# A helical minibinder against elongation factor P

The starting design was a 66-residue minibinder that laid two helices across the strands of its target, elongation factor P from the Terrabacteria group.

Target sequence: MSVNDLRPGTTFIYEGNLFVVIEQSFSKTGRQQGKVSVKAKNLRTGSRVEITFTGGEKVEKAMIERKDMQYLYNDGTDAYLMDTDTYEQIQIPMTRLEWESKFLTDGLMIKMTEYDGEVLGISLPDKVELEVTEAEAAVKGDTTSGALKKAVVETGLDIMVPLFVNVGTKVIISTTDGKYSGRAQ

Starting design: SEEEERRRRKLEIKILLAELRVVNRMMIAIKKYPPPNDPRAQKLYSELKEIYQELLYMIAQLYAMQ

From the binder's first helix, Leu17, Leu20, Arg21 and Asn24 reached the patch around target Tyr73. From the second, Tyr52, Leu56, Tyr57, Ala60 and Tyr63 ran from target Gln89, across Met82 and Tyr87, to Gly107. All structures and outcomes here were computed, not measured, and real binding may differ.

## Where the helices meet the strands

We begin with Ala60Met, at a second-helix alanine that nestled against target Met82 and Tyr87. This design came out far behind the start in the prediction. It had no reliable placement, perhaps because methionine needed more room than the site offered.

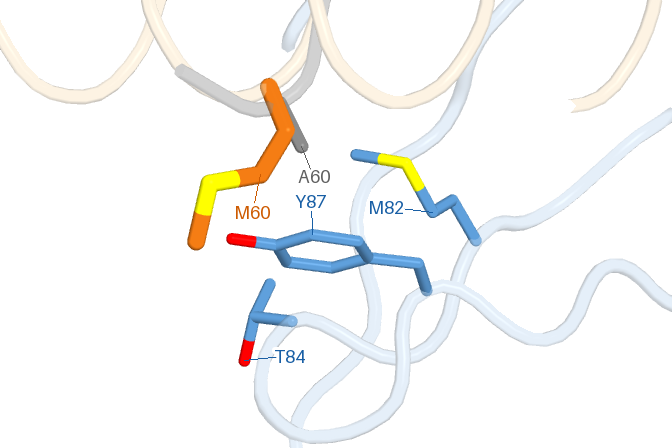
Ala60Met near target Met82, Thr84 and Tyr87, with the old side chain gray, the new one orange and target residues blue. In every panel, a dashed line is a polar contact in that particular model; the text goes by what most predictions agree on, which may be fewer bonds.

The next design paired Leu56Arg with Tyr63Phe. The leucine had rested on target Met82, while the tyrosine lay against target Gln70 and Gly107 and hydrogen-bonded to the Gly107 backbone. Predicted affinity decreased sharply, and the binding mode was uncertain. A charge on a nonpolar contact or the missing hydroxyl could have been responsible.

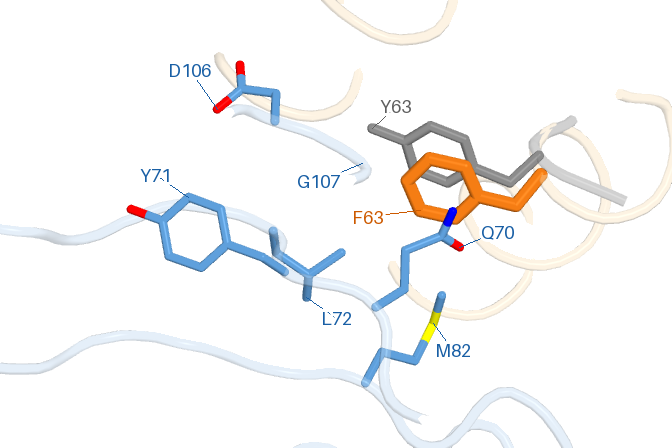
Tyr63Phe, overlaid on the earlier pose, near target Gln70 and Gly107.

On the first helix, Asn24Met replaced the hydrogen-bond partner of target Tyr80. It was predicted to be strongly deleterious. No convincing complex emerged, possibly because methionine could not reproduce the amide's hydrogen bonding.

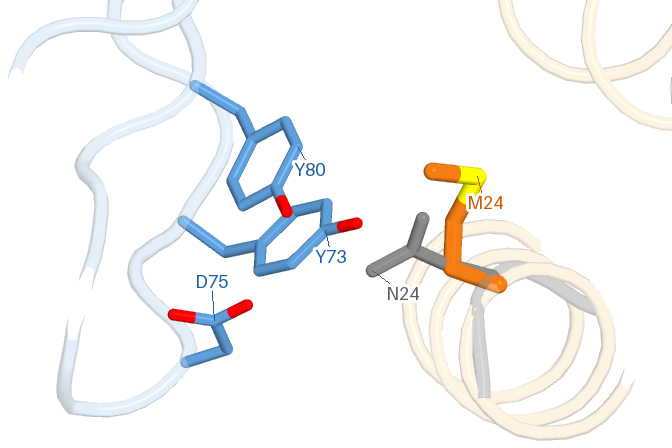
Asn24Met, overlaid on the earlier pose, near target Tyr73, Asp75 and Tyr80.

Leu17Phe with Leu56Arg changed two leucines, the first touching target Leu72 and Asp106, the second target Met82. The pair was predicted to weaken binding greatly. With no dependable structure to inspect, both the ring's bulk and the arginine's charge remained suspects.

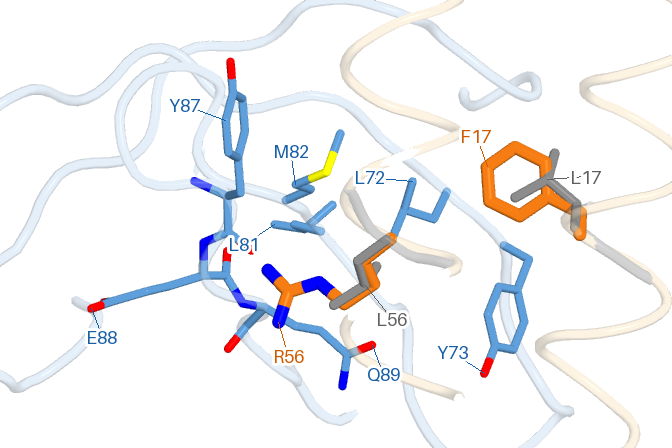
Leu17Phe and Leu56Arg, overlaid on the earlier pose, near target Leu72, Met82 and Gln89.

Leu20Tyr put an aromatic ring where leucine had leaned on target Tyr73. The design was predicted to bind much more weakly, and its position was unresolved. The larger, stiffer side chain may have fitted poorly against the target's own ring.

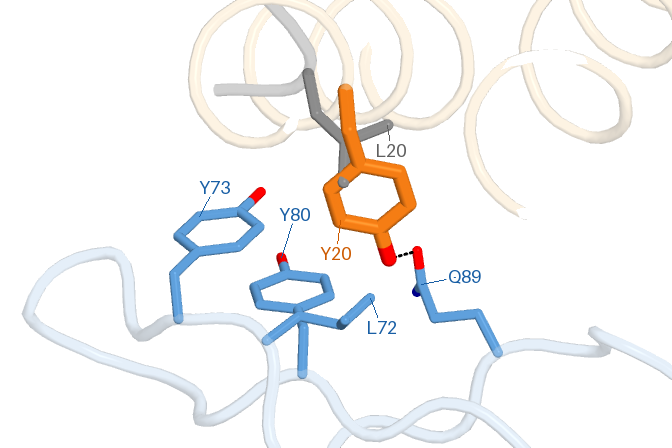
Leu20Tyr beside target Leu72, Tyr73, Tyr80 and Gln89.

Arg21Ile and Tyr52Arg came together. The arginine had lain along target Tyr73, and the tyrosine had hydrogen-bonded to target Tyr73 and Gln89. This design fell far behind in the prediction, without a clear docking arrangement. Disturbing the contacts around target Tyr73 was a plausible cause, though neither mutation could be singled out.

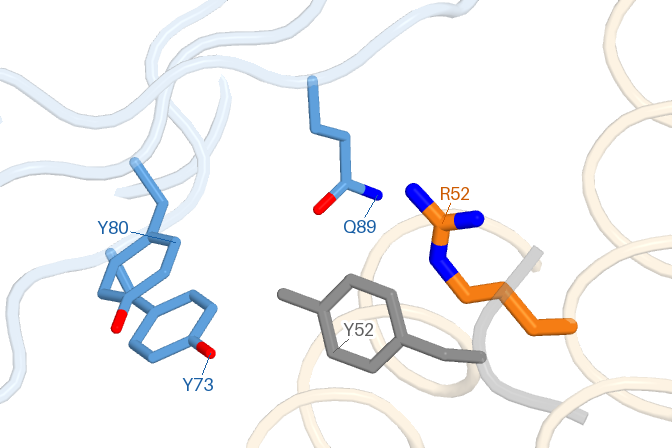
Tyr52Arg beside target Tyr73, Tyr80 and Gln89.

Asn24Phe returned to the asparagine bonded to target Tyr80. Predicted affinity dropped steeply, and no trustworthy placement was found. Together with the methionine result, this suggested that the position suited a small polar group better than a large hydrophobic one. The start was still the working design.

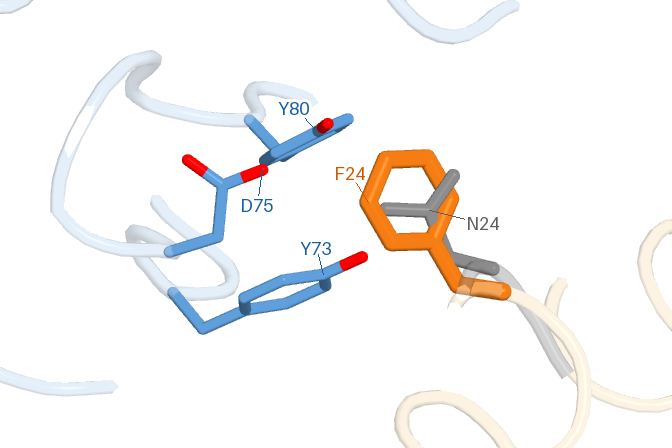
Asn24Phe, overlaid on the earlier pose, near target Tyr73, Asp75 and Tyr80.

## The periphery and the contacts at target Tyr73 and Gly107

Another design combined Leu11Ala, Ile28Asn, Pro35Asp and Gln61Lys. Binder Gln61 had grazed target Tyr87, while the other three, in the first helix and the loop, had made no lasting contact. The set was predicted to be beneficial, and this became the working design. None of the new side chains held on to the target, so the contacts did not explain the gain.

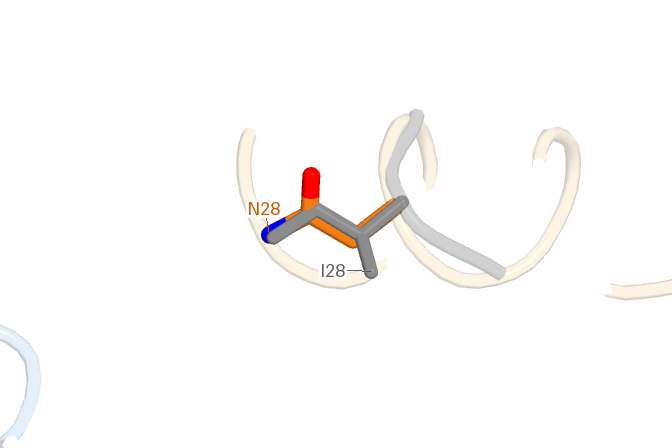
Ile28Asn, with no target residue near enough to draw.

On that background, Arg21Ile alone replaced the side chain lying along target Tyr73. It was predicted to weaken binding severely, leaving the complex ill defined. Arginine's long stem and flat head can cover an aromatic ring, which a short, branched isoleucine probably could not do here.

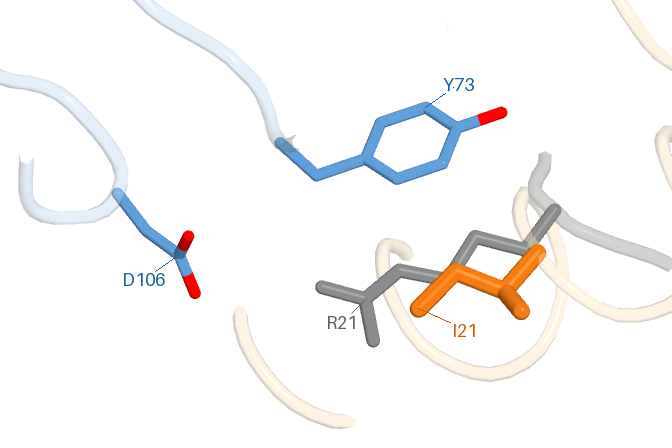
Arg21Ile beside target Tyr73 and Asp106.

Tyr63Lys exchanged the ring that sat against target Gln70 and bonded to the Gly107 backbone. The prediction put it far behind the working design, with no settled binding mode. A flexible lysine presumably offered neither the flat surface nor the well-positioned hydrogen-bonding group.

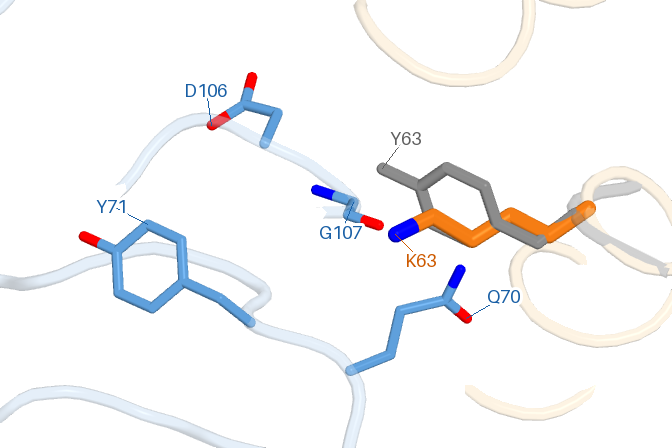
Tyr63Lys, overlaid on the earlier pose, near target Gln70, Asp106 and Gly107.

Tyr57Phe with Tyr63Arg altered the tyrosine resting on target Tyr87 and the one at target Gln70 and Gly107. There was a large decrease in predicted affinity, and the new contacts could not be read reliably. The lysine result made binder position 63 the likelier cause, although Tyr57Phe was not tested alone.

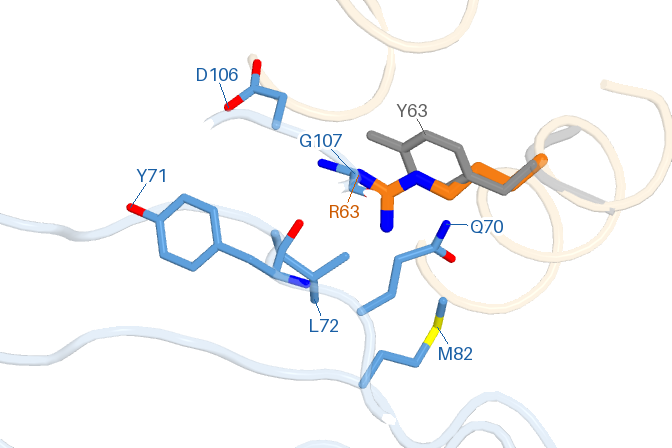
Tyr63Arg, overlaid on the earlier pose, near target Gln70, Asp106 and Gly107.

## The side facing target Tyr80 and Gln89

Arg25Pro changed a first-helix residue that had no persistent contact with the target. The design was predicted to bind much more tightly and became the working design. Proline made no steady contact either, but the interface rearranged. Binder Asn24 switched its hydrogen bond from target Tyr80 to Gln89, and binder Asn28, introduced earlier, took up a bond to target Tyr80. Binder Leu56 gained packing against target Gln89, while binder Tyr52 lost its bond to target Tyr73. Proline tends to bend or disrupt a helix, and here a local distortion may have positioned the asparagines more favorably.

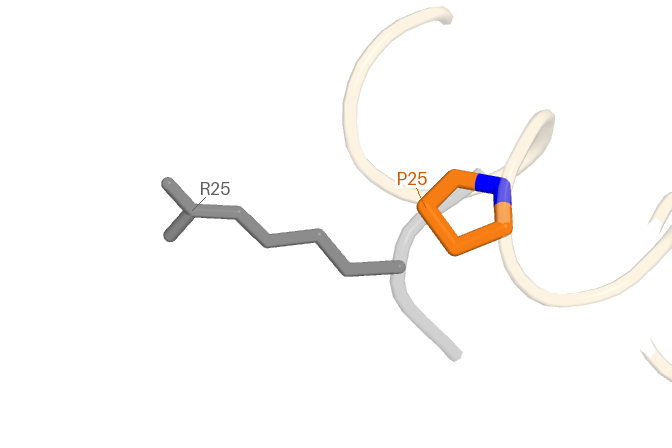
Arg25Pro, with no target residue within drawing distance.

Asp35Pro and Tyr52Gln followed, restoring proline at a loop position without steady target contact and replacing a tyrosine that packed against and hydrogen-bonded to target Gln89. The design came out ahead in the prediction, and both mutations were carried forward. The new glutamine only brushed target Gln89, so the contacts gave no clear reason, but the tyrosine appeared dispensable in this setting.

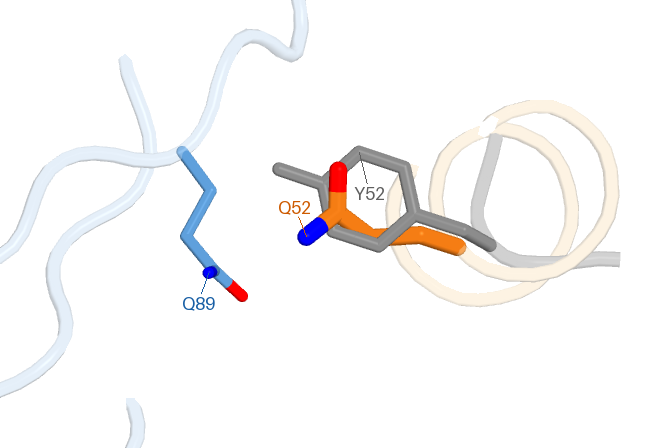
Tyr52Gln beside target Gln89.

Leu20Ala with Gln52Lys shortened the leucine on target Tyr73 and put a charge at that light contact with target Gln89. The combination was predicted to be highly deleterious, and the binder could not be placed with confidence. Alanine may have left a gap, though the lysine could also have contributed.

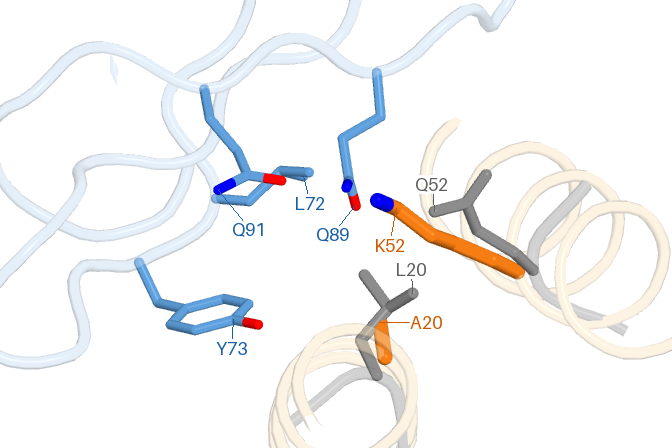
Leu20Ala and Gln52Lys, overlaid on the earlier pose, near target Leu72, Tyr73, Gln89 and Gln91.

## Across the hydrophobic face

Leu20Ser, Arg21Lys, Leu56Lys and Tyr57Arg spanned both helices. The first two positions had covered target Tyr73, with the arginine also bonding to the target Asn74 backbone. Binder Leu56 had met target Met82 and Gln89, and binder Tyr57 target Tyr87. Predicted affinity decreased greatly, and the binder shifted. Its Ser20 and Lys21 still touched target Tyr73, and that lysine formed a salt bridge with target Asp106. Binder Lys56 kept only target Gln89, and binder Arg57 had no stable partner. Binder Leu17 slid from target Leu72 and Asp106 onto Tyr73, while binder Asn24 and Pro25 met target Asp75. The new contacts apparently could not make up for the lost nonpolar packing.

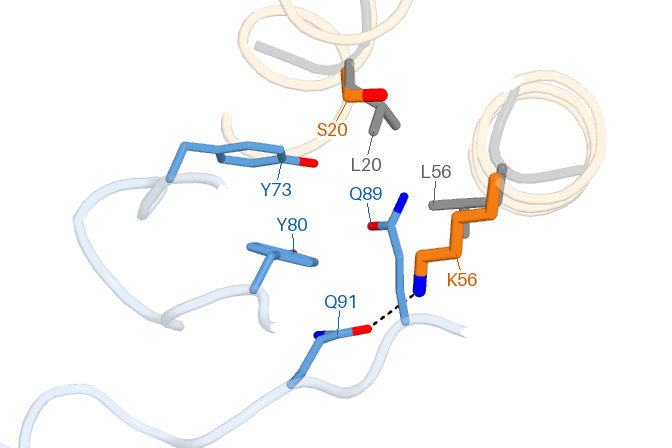
Leu20Ser and Leu56Lys, with the old binder overlaid on the new pose, near target Tyr73, Tyr80 and Gln89.

Leu17Glu, Leu20Gly, Tyr57Gln and Ile59His were then tried together. The leucines had covered target Leu72, Asp106 and Tyr73, the tyrosine had met target Tyr87, and the isoleucine had skimmed target Leu72 and Met82. This design was predicted to bind far more weakly and yielded no credible pose. Lost hydrophobic surface, an acid near target Asp106 and a helix-loosening glycine were all possible reasons.

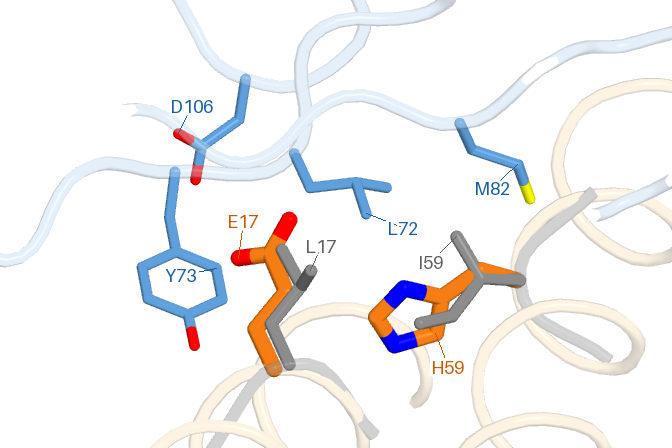
Leu17Glu and Ile59His, overlaid on the earlier pose, near target Leu72, Tyr73, Met82 and Asp106.

Arg21Ser, Leu56Tyr, Lys61Arg and Tyr63Thr made up another design. On the target, the arginine had engaged Tyr73 and Asn74, the leucine Met82 and Gln89, and the tyrosine Gln70 and Gly107, while the lysine by now hydrogen-bonded to Tyr87. It trailed the working design by a wide margin in the prediction, and its placement was doubtful. Serine and threonine may have been too short to reach the target backbone, or the new ring too bulky.

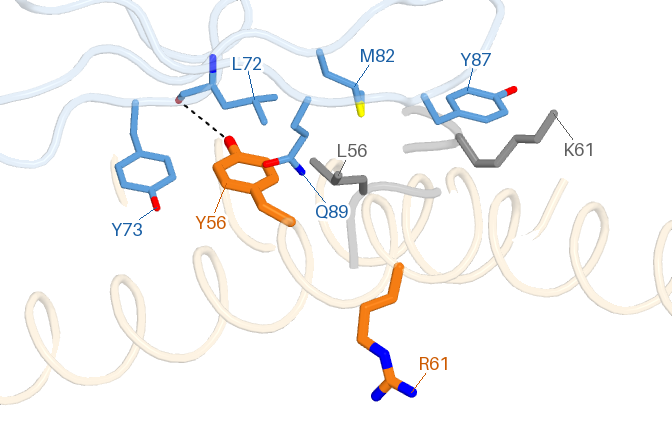
Leu56Tyr and Lys61Arg near target Met82, Tyr87 and Gln89.

## The whole interface

The best design overall was the one produced by Asp35Pro and Tyr52Gln: SEEEERRRRKAEIKILLAELRVVNPMMNAIKKYPPPNDPRAQKLYSELKEIQQELLYMIAKLYAMQ

It differed from the start by Leu11Ala, Arg25Pro, Ile28Asn, Tyr52Gln and Gln61Lys. It was predicted to bind much more tightly than the start, with a confidently modelled interface, even though binder Lys10 sat near the like charge of target Lys170.

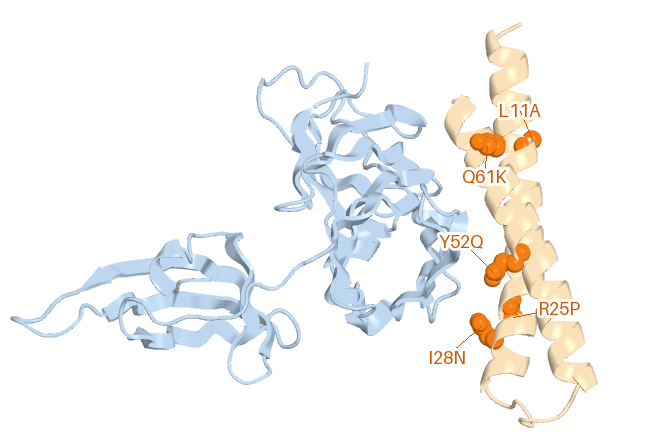
The final complex, with the target pale blue, the binder pale orange and side chains that differ from the start as orange spheres.

So what did this target want? The predictions favored a closely fitted nonpolar core: binder Leu17 on target Leu72, Leu20 on target Tyr73, Leu56 on target Met82, Tyr57 on target Tyr87, and a small Ala60 against target Met82 and Tyr87. The evidence for binder positions 17, 56 and 57 came only from combined mutations. A long Arg21 and an aromatic Tyr63 on the binder each added packing and a hydrogen bond to the target backbone.

Around target Tyr73, Tyr80 and Gln89, the predictions favored small amides at binder positions 24 and 28, with proline at 25. They disfavored bulk at 20 and 60, large hydrophobic residues at 24, isoleucine at 21, lysine at 63, and combinations that brought charge into the nonpolar core.